# Nanobody design review: a Sphingomonadales HPt domain

The target was an HPt domain-containing protein from Sphingomonadales, possibly a single domain of a longer chain. Its site comprised two helical stretches, mixing hydrophobic and charged side chains, and the acidic loop between them. All structures and outcomes described here were computed, not measured, and real binding may differ.

Target sequence: MDDRLAHLRARFIARCRAELAIIEADDISDQDLQHIVHRIAGMAGTVGLKELGIAAAHLEEALRRGDRIAATRLAFLEALRTITSDNS

Starting nanobody: EVQLLESGGGEVQPGGSLRLSCAASGFTGSIRTMSWYRQAPGKQREWVSTITRRGVPFYAESVKGRFTISRDNAKNTLYLQMSSLRAEDTAVYYCATGKYYSPLNDEDDVDYWGQGTLVTVKP

Structure prediction before any mutation:
């Protein structure tokens, strides 16, 4: 049972690593960013990455409102870098 | 109408090489990420490799060091250079892309599939 959760989290982190590379390299639109952030906000808690999920939810709301995008984007990217640089 | 057409499949000996191509047409804007998937007989379709619009590649662990993904954005064409082929690489290979930026390492994000090209690595 623990093995299934560990596999789910590993797949989630691998996808997040690729998404971080896309965000940093490809200069994506706010609409494309919102799709990535929505997925992460919906899934991060399920795989035990609560702080990432909170940062994603804050950025999702900022994108919707058109307010505080720079600050919430920075916090979200820092959370992404933390979980994708961990070699667990 | 969006279309993906693979080519380059065939029979090879173990240790051999093949290059697959995928011609994309019918897109109204720049194509975002593109990927290769494969399906061996009796198995579920599995992700092989993805490349971003700017050429950053990602690989499944089983093919790292043996396969090279590339793309030509002027021609809207995706390539997969396969080397050091093994019997377990025998599969139908599919070109894939989606409507949104995604790593495409999850089939749920794929919106467009090609018909596939067969690669057979003889025993």
């Amino acid at each position: 049972m623990d093995d299934r959760l560990a596999h789910l989290r590993a797949r989630f982190i691998a996808r997040c690593r690729a998404e971080l590379a896309i965000i940093e390299a490809d200069d994506i639109s706010d609409q494309d960013l919102q799709h990535i952030v929505h997925r992460i906000a919906g899934m991060a808690g399920t795989v035990g990455l609560k702080e990432l999920g909170i940062a994603a939810a804050h950025l999702e709301e900022a994108l919707r409102r058109g307010d505080r995008i720079a600050a919430t984007r920075l916090a979200f990217l820092e959370a992404l870098r933390t979980i994708t640089s961990d070699n667990s | 109408e969006v279309q993906l057409l693979e080519s380059g499949g065939g029979e090879v000996q173990p240790g051999g090489s093949l290059r697959l191509s995928c011609a994309a047409s019918g897109f109204t804007g720049s194509i975002r990420t593109m990927s290769w998937y494969r399906q061996a007989p009796g198995k579920q379709r599995e992700w092989v490799s993805t490349i971003t619009r700017r050429g950053v590649p990602f690989y499944a662990e089983s093919v790292k060091g043996r396969f090279t993904i590339s793309r030509d954005n002027a021609k809207n064409t995706l390539y997969l250079q396969m080397s050091s082929l093994r019997a377990e690489d025998t599969a139908v290979y599919y070109c894939a892309t989606g409507k949104y930026y995604s790593p495409l390492n999850d089939e749920d994000d794929v919106d467009y599939w090609g018909q596939g090209t067969l690669v057979t690595v003889k025993p």

Numbering is sequential along each chain and follows no antibody scheme. On the target, the first helical stretch ran from R15 to A25, the loop from D26 to S29, and the second stretch from D32 to R39.

In the starting model, the binder's CDR2 lay against target A18, A21, A25 and D26. CDR3 spanned both helices, and R32 of CDR1 formed a salt bridge with target D32. Each variant was made from and compared with the template, meaning the best design up to that point.

## The middle of CDR3

The first variant carried P103A, and predicted binding was diminished by it. Binder P103 had rested against target A18, E19 and I22, whereas the alanine variant could not be placed reliably. Proline offers a compact nonpolar ring and restricts the backbone, and alanine may have given up both advantages.

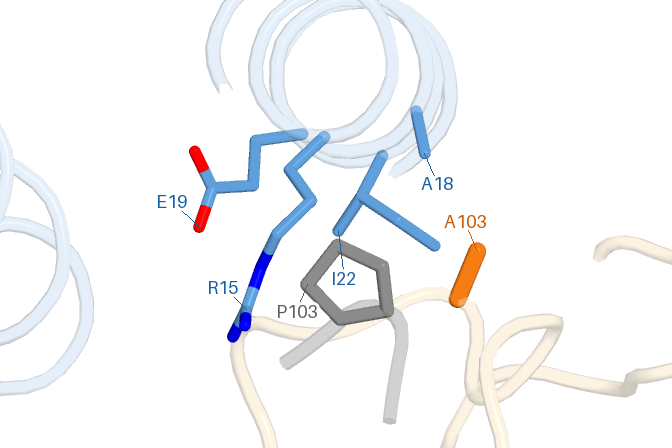
P103A beside target R15, A18, E19 and I22, with the old side chain in gray, the new one in orange and target residues in blue. The close-ups each come from a single predicted structure, whose polar contacts are dashed; only those that persist from model to model count as bonds in the text.

Variant Y101H showed a large loss in predicted affinity. Binder Y101 had lain across target I22, D26, I28 and D32, a mixed patch suited to an aromatic ring with a polar tip. No dependable binding geometry emerged with histidine, which was perhaps too small and polar to cover that surface.

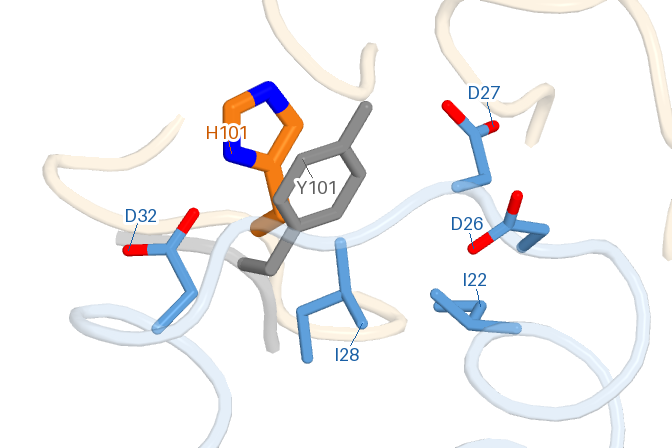
Y101H with target I22, D26, D27, I28 and D32.

## CDR1

With G29F, the binder was predicted to outperform the template. Neither residue at this CDR1 position made a steady contact with the target. Elsewhere, binder Y101 gained a hydrogen bond to the backbone of target I22 and packing against I36, and binder D106 paired with target R11. Binder R32 lost its salt bridge to target D32, and binder R53 its backbone hydrogen bond to target D26. Replacing a flexible glycine may have changed how the loops sat, although the contacts did not establish this. G29F was carried forward.

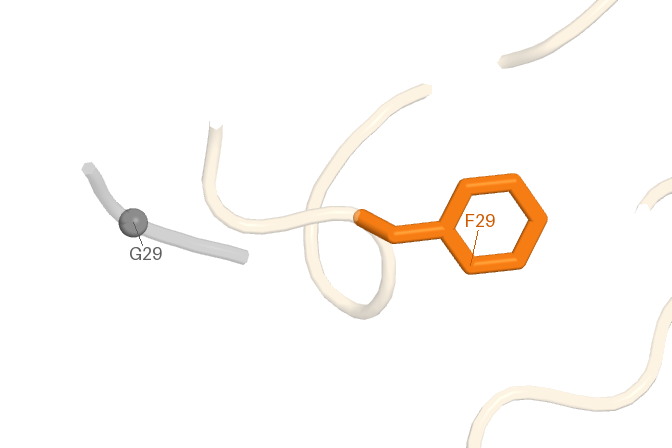
G29F, with the old binder laid onto the new pose and no target residue near enough to draw.

## CDR3 between the helices

The prediction for Y101L was severely impaired binding. In this template, binder Y101 touched target I22, D26, I28, D32 and I36, and hydrogen-bonded to D26 and the I22 backbone. The leucine variant had no well-defined placement. Leucine is hydrophobic but lacks the flat ring and hydroxyl, which suggested that hydrophobicity alone was insufficient.

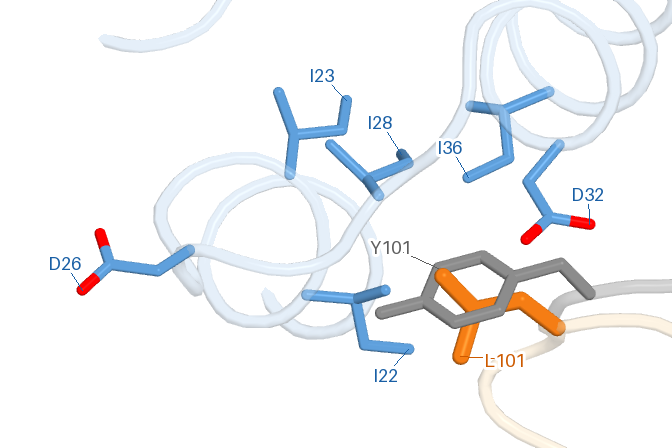
Y101L among target I22, I23, D26, I28, D32 and I36.

Y101V was examined next, and modelled binding was greatly diminished by it. The position of the binder again became uncertain. Valine is shorter still and branches next to the backbone, so it probably could not span the target surface from I22 to I36 as tyrosine had.

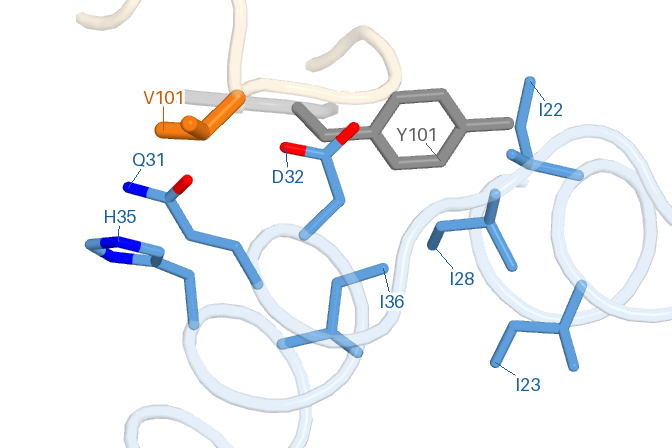
Y101V with nearby target residues, including I22, I28, D32, H35 and I36.

## CDR2 and CDR3 across the site

Variant R53Y+P103M+D109Q gave a large loss in computed affinity. Binder R53 and D109 had formed salt bridges with target D32 and R15, respectively, while binder P103 sat on the first helix. Glutamine would have relieved the like-charge approach of binder D109 to target E19, but the variant also gave up both charge pairs and the proline ring. It yielded no trustworthy complex, and the three effects could not be separated.

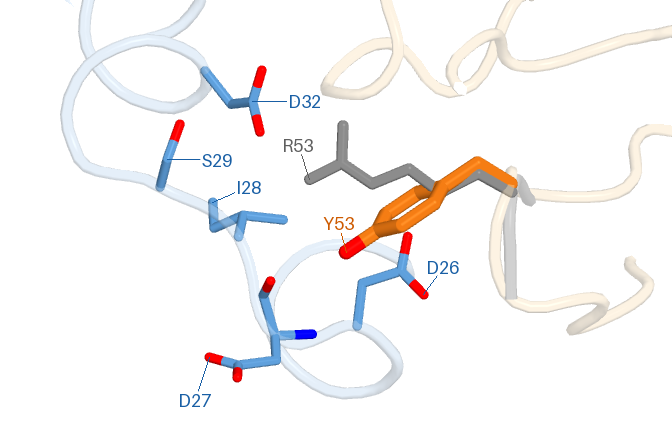
R53Y, with the variant laid onto the earlier design's pose, near target D26, D27, I28, S29 and D32.

Assessed with R53M+P103F+N105Y, the binder was expected to underperform the template by a wide margin. Methionine removed the charge that had paired with target D32. Bulky rings replaced binder P103, which lay on the first helix, and N105, which only grazed target A14 and A18. Crowding against that helix was plausible, but no reliable structure was available to confirm it.

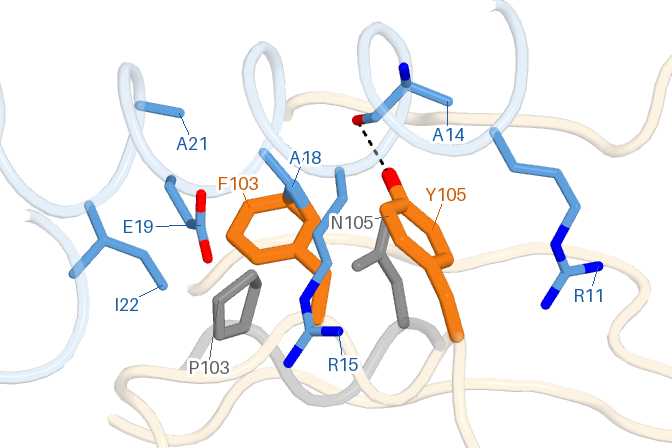
P103F+N105Y along target R11, A14, R15, A18, E19, A21 and I22.

For T52G+R54Y+Y100S, the model indicated strongly impaired binding. Binder T52 had touched target I22 and hydrogen-bonded to D26, binder R54 had paired with target D27, and binder Y100 had leaned on target H35. The variant found no settled position. It shed a hydrogen-bonding side chain, a positive charge and the ring at position 100 together, and any of these could have mattered.

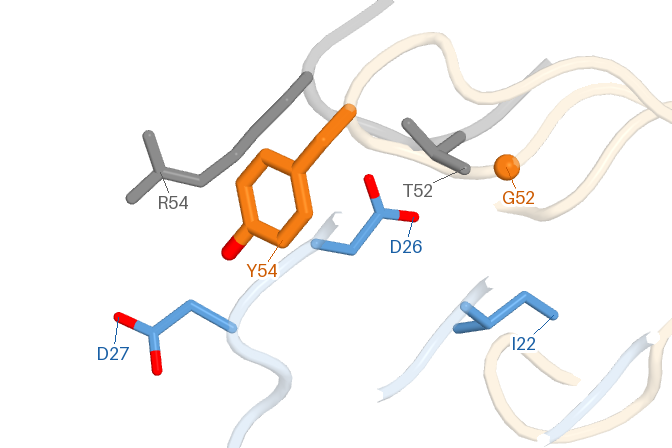
T52G+R54Y beside target I22, D26 and D27.

When S102F was examined, predicted binding was sharply diminished. Binder S102 had only brushed target I22, and the phenylalanine variant could not be positioned with confidence. A light contact need not mean spare room: between binder Y101 and P103, a large ring may have disturbed the fit of both neighbours.

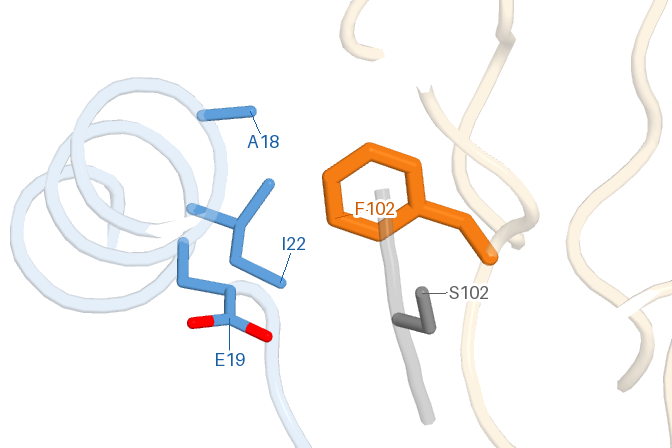
S102F near target A18, E19 and I22.

## The flanks of the first helix

Variant V56L+D106E+D109E brought a gain in predicted affinity. Each mutation lengthened a side chain while keeping its character. Binder L56 touched target A21, where valine had touched A25. Binder E106 kept the salt bridge to target R11 but let go of R15, while binder E109 retained its bridge to R15 and also packed against it.

Binder R53 switched its salt bridge from target D32 to D26, binder R54 also paired with D26, and binder T52 lost its hold on that residue. Binder F58 gained contact with target A18. The CDR3 tyrosines also sat differently, with Y100 now on the target's loop and Y101 on its second helix. Extra reach may have allowed a better overall fit, but no single mutation could be credited. All three joined G29F in the template.

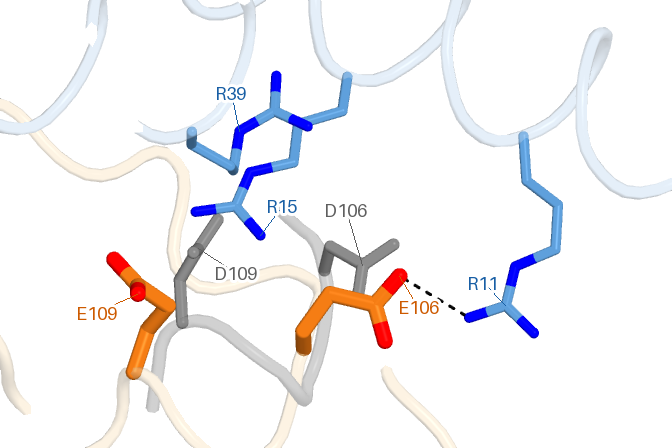
D106E+D109E with target R11, R15 and R39.

## The acidic loop and second helix

With R54K+Y100V+Y101P, the binder was predicted to fall far short of the template. Binder Y100 had covered target D26, I28 and D32 and hydrogen-bonded to D32, whereas V100 merely skimmed target R15. Binder K54 traded the arginine's salt bridge with target D26 for backbone-mediated hydrogen bonds to the loop, and binder T52 and R53 engaged target D27. Binder P101 still touched target D32, H35 and I36, though probably not as extensively as tyrosine had.

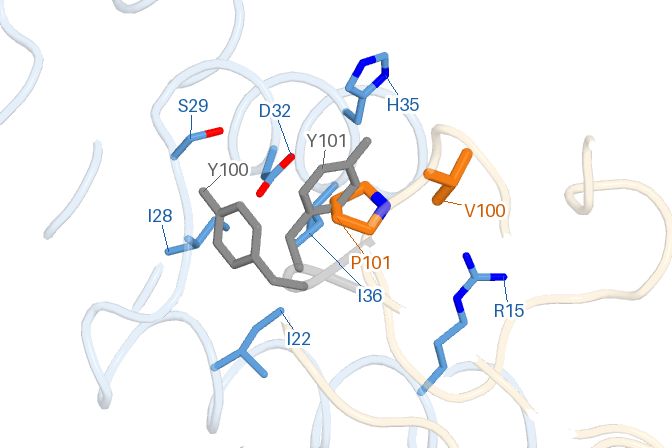
Y100V+Y101P with target residues including R15, I28, D32, H35 and I36.

The computed result for Y100L+Y101R+N105D was heavily impaired binding. Both tyrosine rings were removed, and binder N105, which had only a glancing contact with target R15, became acidic. Arginine near target D32 and aspartate near target R15 might look complementary, yet no credible arrangement emerged. The added charges apparently could not make up for the lost aromatic packing.

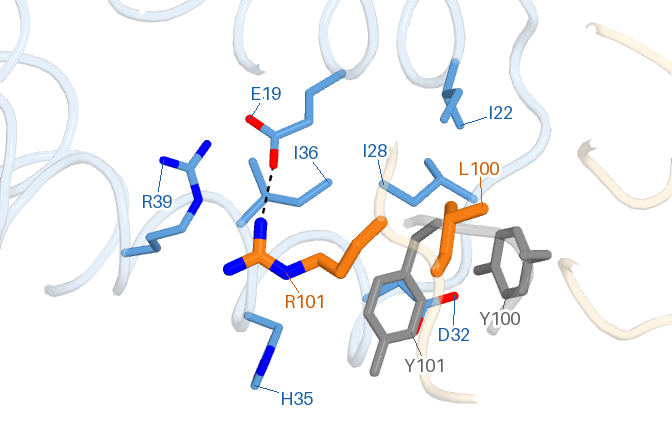
Y100L+Y101R among target E19, I22, I28, D32, H35, I36 and R39.

Y101I was examined alone, and expected binding was greatly diminished by it. Tyrosine had contacted target D32, H35 and I36, but isoleucine reached only I22, and the binder shifted. Binder R53 and R54 lost their salt bridges to target D26 as CDR2 picked up contacts with D27. This suggested that Y101 helped to hold the rest of the interface in register.

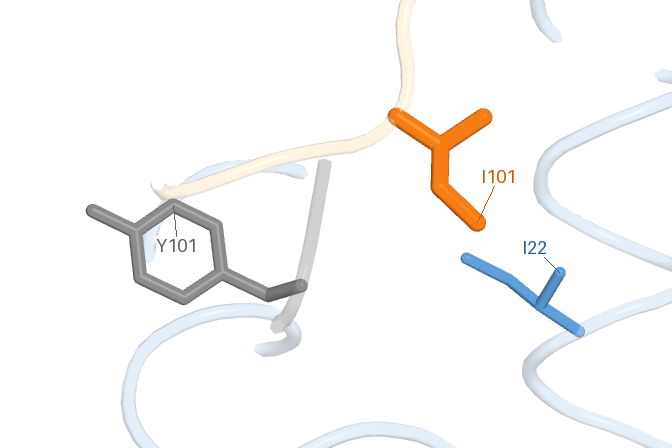
Y101I beside target I22, with the old binder laid onto the new pose.

## CDR2 on the first helix

Variant F58Y registered a large loss in modelled affinity. Binder F58 had rested on target A18 and A21, and with tyrosine the complex was no longer well defined. The only addition was a hydroxyl. Alanine side chains offer it no hydrogen-bond partner, so it may have been buried unsatisfied or simply lacked room.

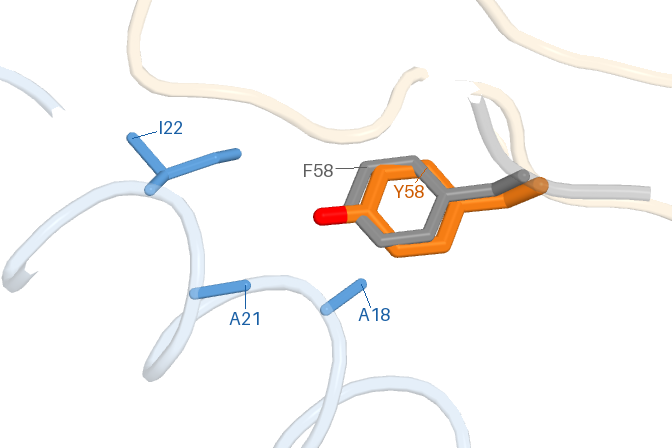
F58Y facing target A18, A21 and I22.

Assessed with P57T, the binder outperformed the template in the prediction. Neither proline nor threonine held a consistent target contact. The adjacent binder L56, however, added packing against target I22 and A25, and binder N105 gained a hydrogen bond to target R15, while binder E109 lost its packing on that arginine. Releasing the proline's backbone constraint may have let CDR2 settle against the helix. P57T entered the template.

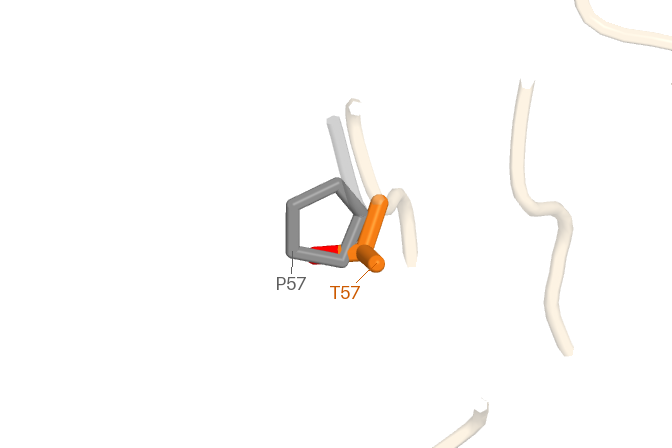
P57T, with no target residue close enough to be shown.

## CDR3 against the helical faces

On this template, the prediction for Y101V was severely impaired binding. Valine touched target I22 and D32 but missed H35 and I36, which tyrosine had reached. Binder R53 and R54 lost their salt bridges to target D26, and CDR2 engaged D27, much as with isoleucine. A short, branched side chain again seemed unable to maintain the arrangement.

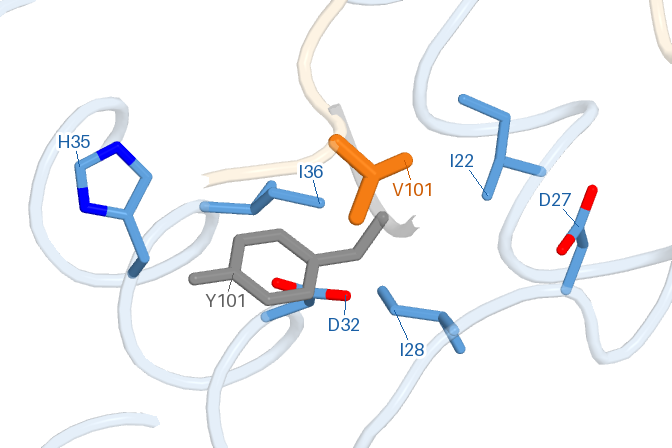
Y101V with target I22, D27, I28, D32, H35 and I36.

Y101H was also re-examined, and computed binding was much diminished by it. Histidine contacted target I22 and D32, with a backbone hydrogen bond to the latter, but gave up H35 and I36. Binder Y100 picked up target H35, yet both CDR2 salt bridges to target D26 disappeared, as did the contact between binder L56 and target A25. A smaller aromatic ring appeared to be no substitute for tyrosine.

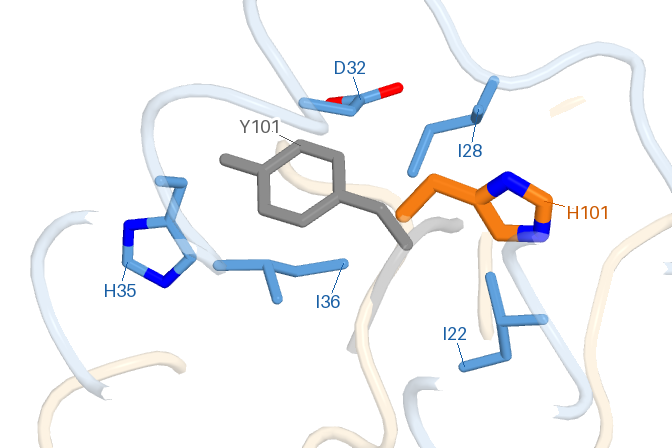
Y101H among target I22, I28, D32, H35 and I36.

Variant P103T produced a loss in predicted affinity. Proline had touched target R15, A18, E19 and I22, of which threonine kept only A18 and E19. Binder Y101 also lost target I36, and binder N105 its hydrogen bond to target R15. As with alanine, the likely cost was the ring's packing surface together with its control of the CDR3 backbone.

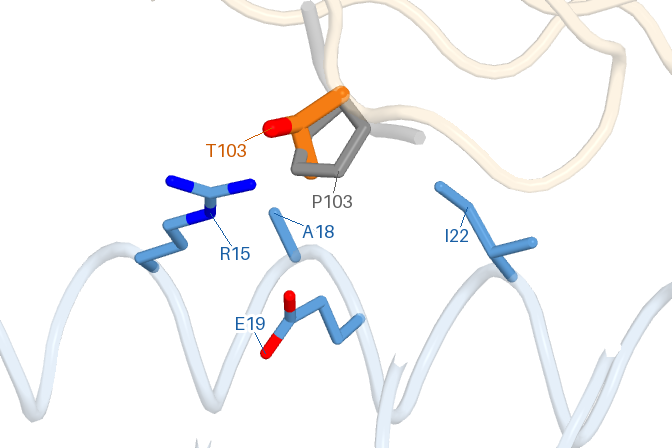
P103T beside target R15, A18, E19 and I22.

## The whole interface

The best design was G29F+V56L+P57T+D106E+D109E. It was predicted to bind far better than the starting nanobody, and its interface was modelled with confidence.

Final sequence: EVQLLESGGGEVQPGGSLRLSCAASGFTFSIRTMSWYRQAPGKQREWVSTITRRGLTFYAESVKGRFTISRDNAKNTLYLQMSSLRAEDTAVYYCATGKYYSPLNEEDEVDYWGQGTLVTVKP

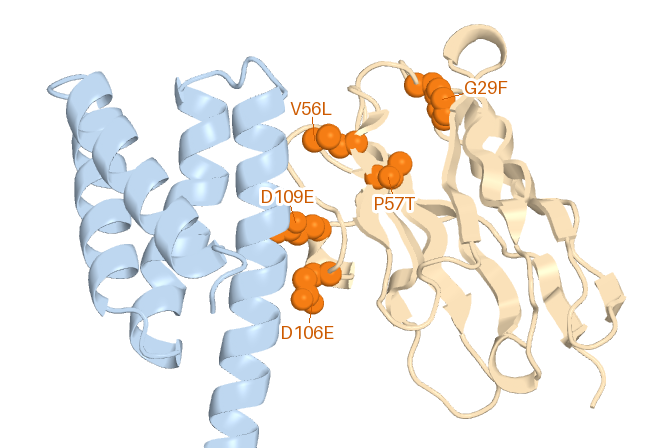
The final complex, with the target in pale blue, the binder in pale orange and side chains that differ from the start as orange spheres.

The predictions favored a CDR3 that presented two tyrosines and a proline. Binder Y100 covered target D26, I28 and D32 and hydrogen-bonded to D32, although it was never mutated alone. Binder Y101 lay against target D32, H35 and I36, and histidine, leucine, valine and isoleucine were each far worse at that position. On the first helix, binder P103 was preferred to alanine or threonine, and the small S102 to phenylalanine.

In CDR2, the favored design placed nonpolar L56 and F58 over the target patch of A18, A21, I22 and A25, with binder T52 also touching I22. Complementary polar groups flanked this core: binder R53 and R54 paired with target D26, while binder E109 and N105 engaged target R15. These polar positions were changed only in combinations, so their individual worth remained uncertain, and the bridge from binder E106 to target R11 was not among the final contacts.

The predictions argued against shrinking binder Y101, adding bulk at S102, replacing P103 or putting a hydroxyl on F58. They favored keeping that core intact and adjusting its surroundings, through slightly longer side chains of the same chemistry and through binder positions such as 29 and 57, which made no steady contact with the target.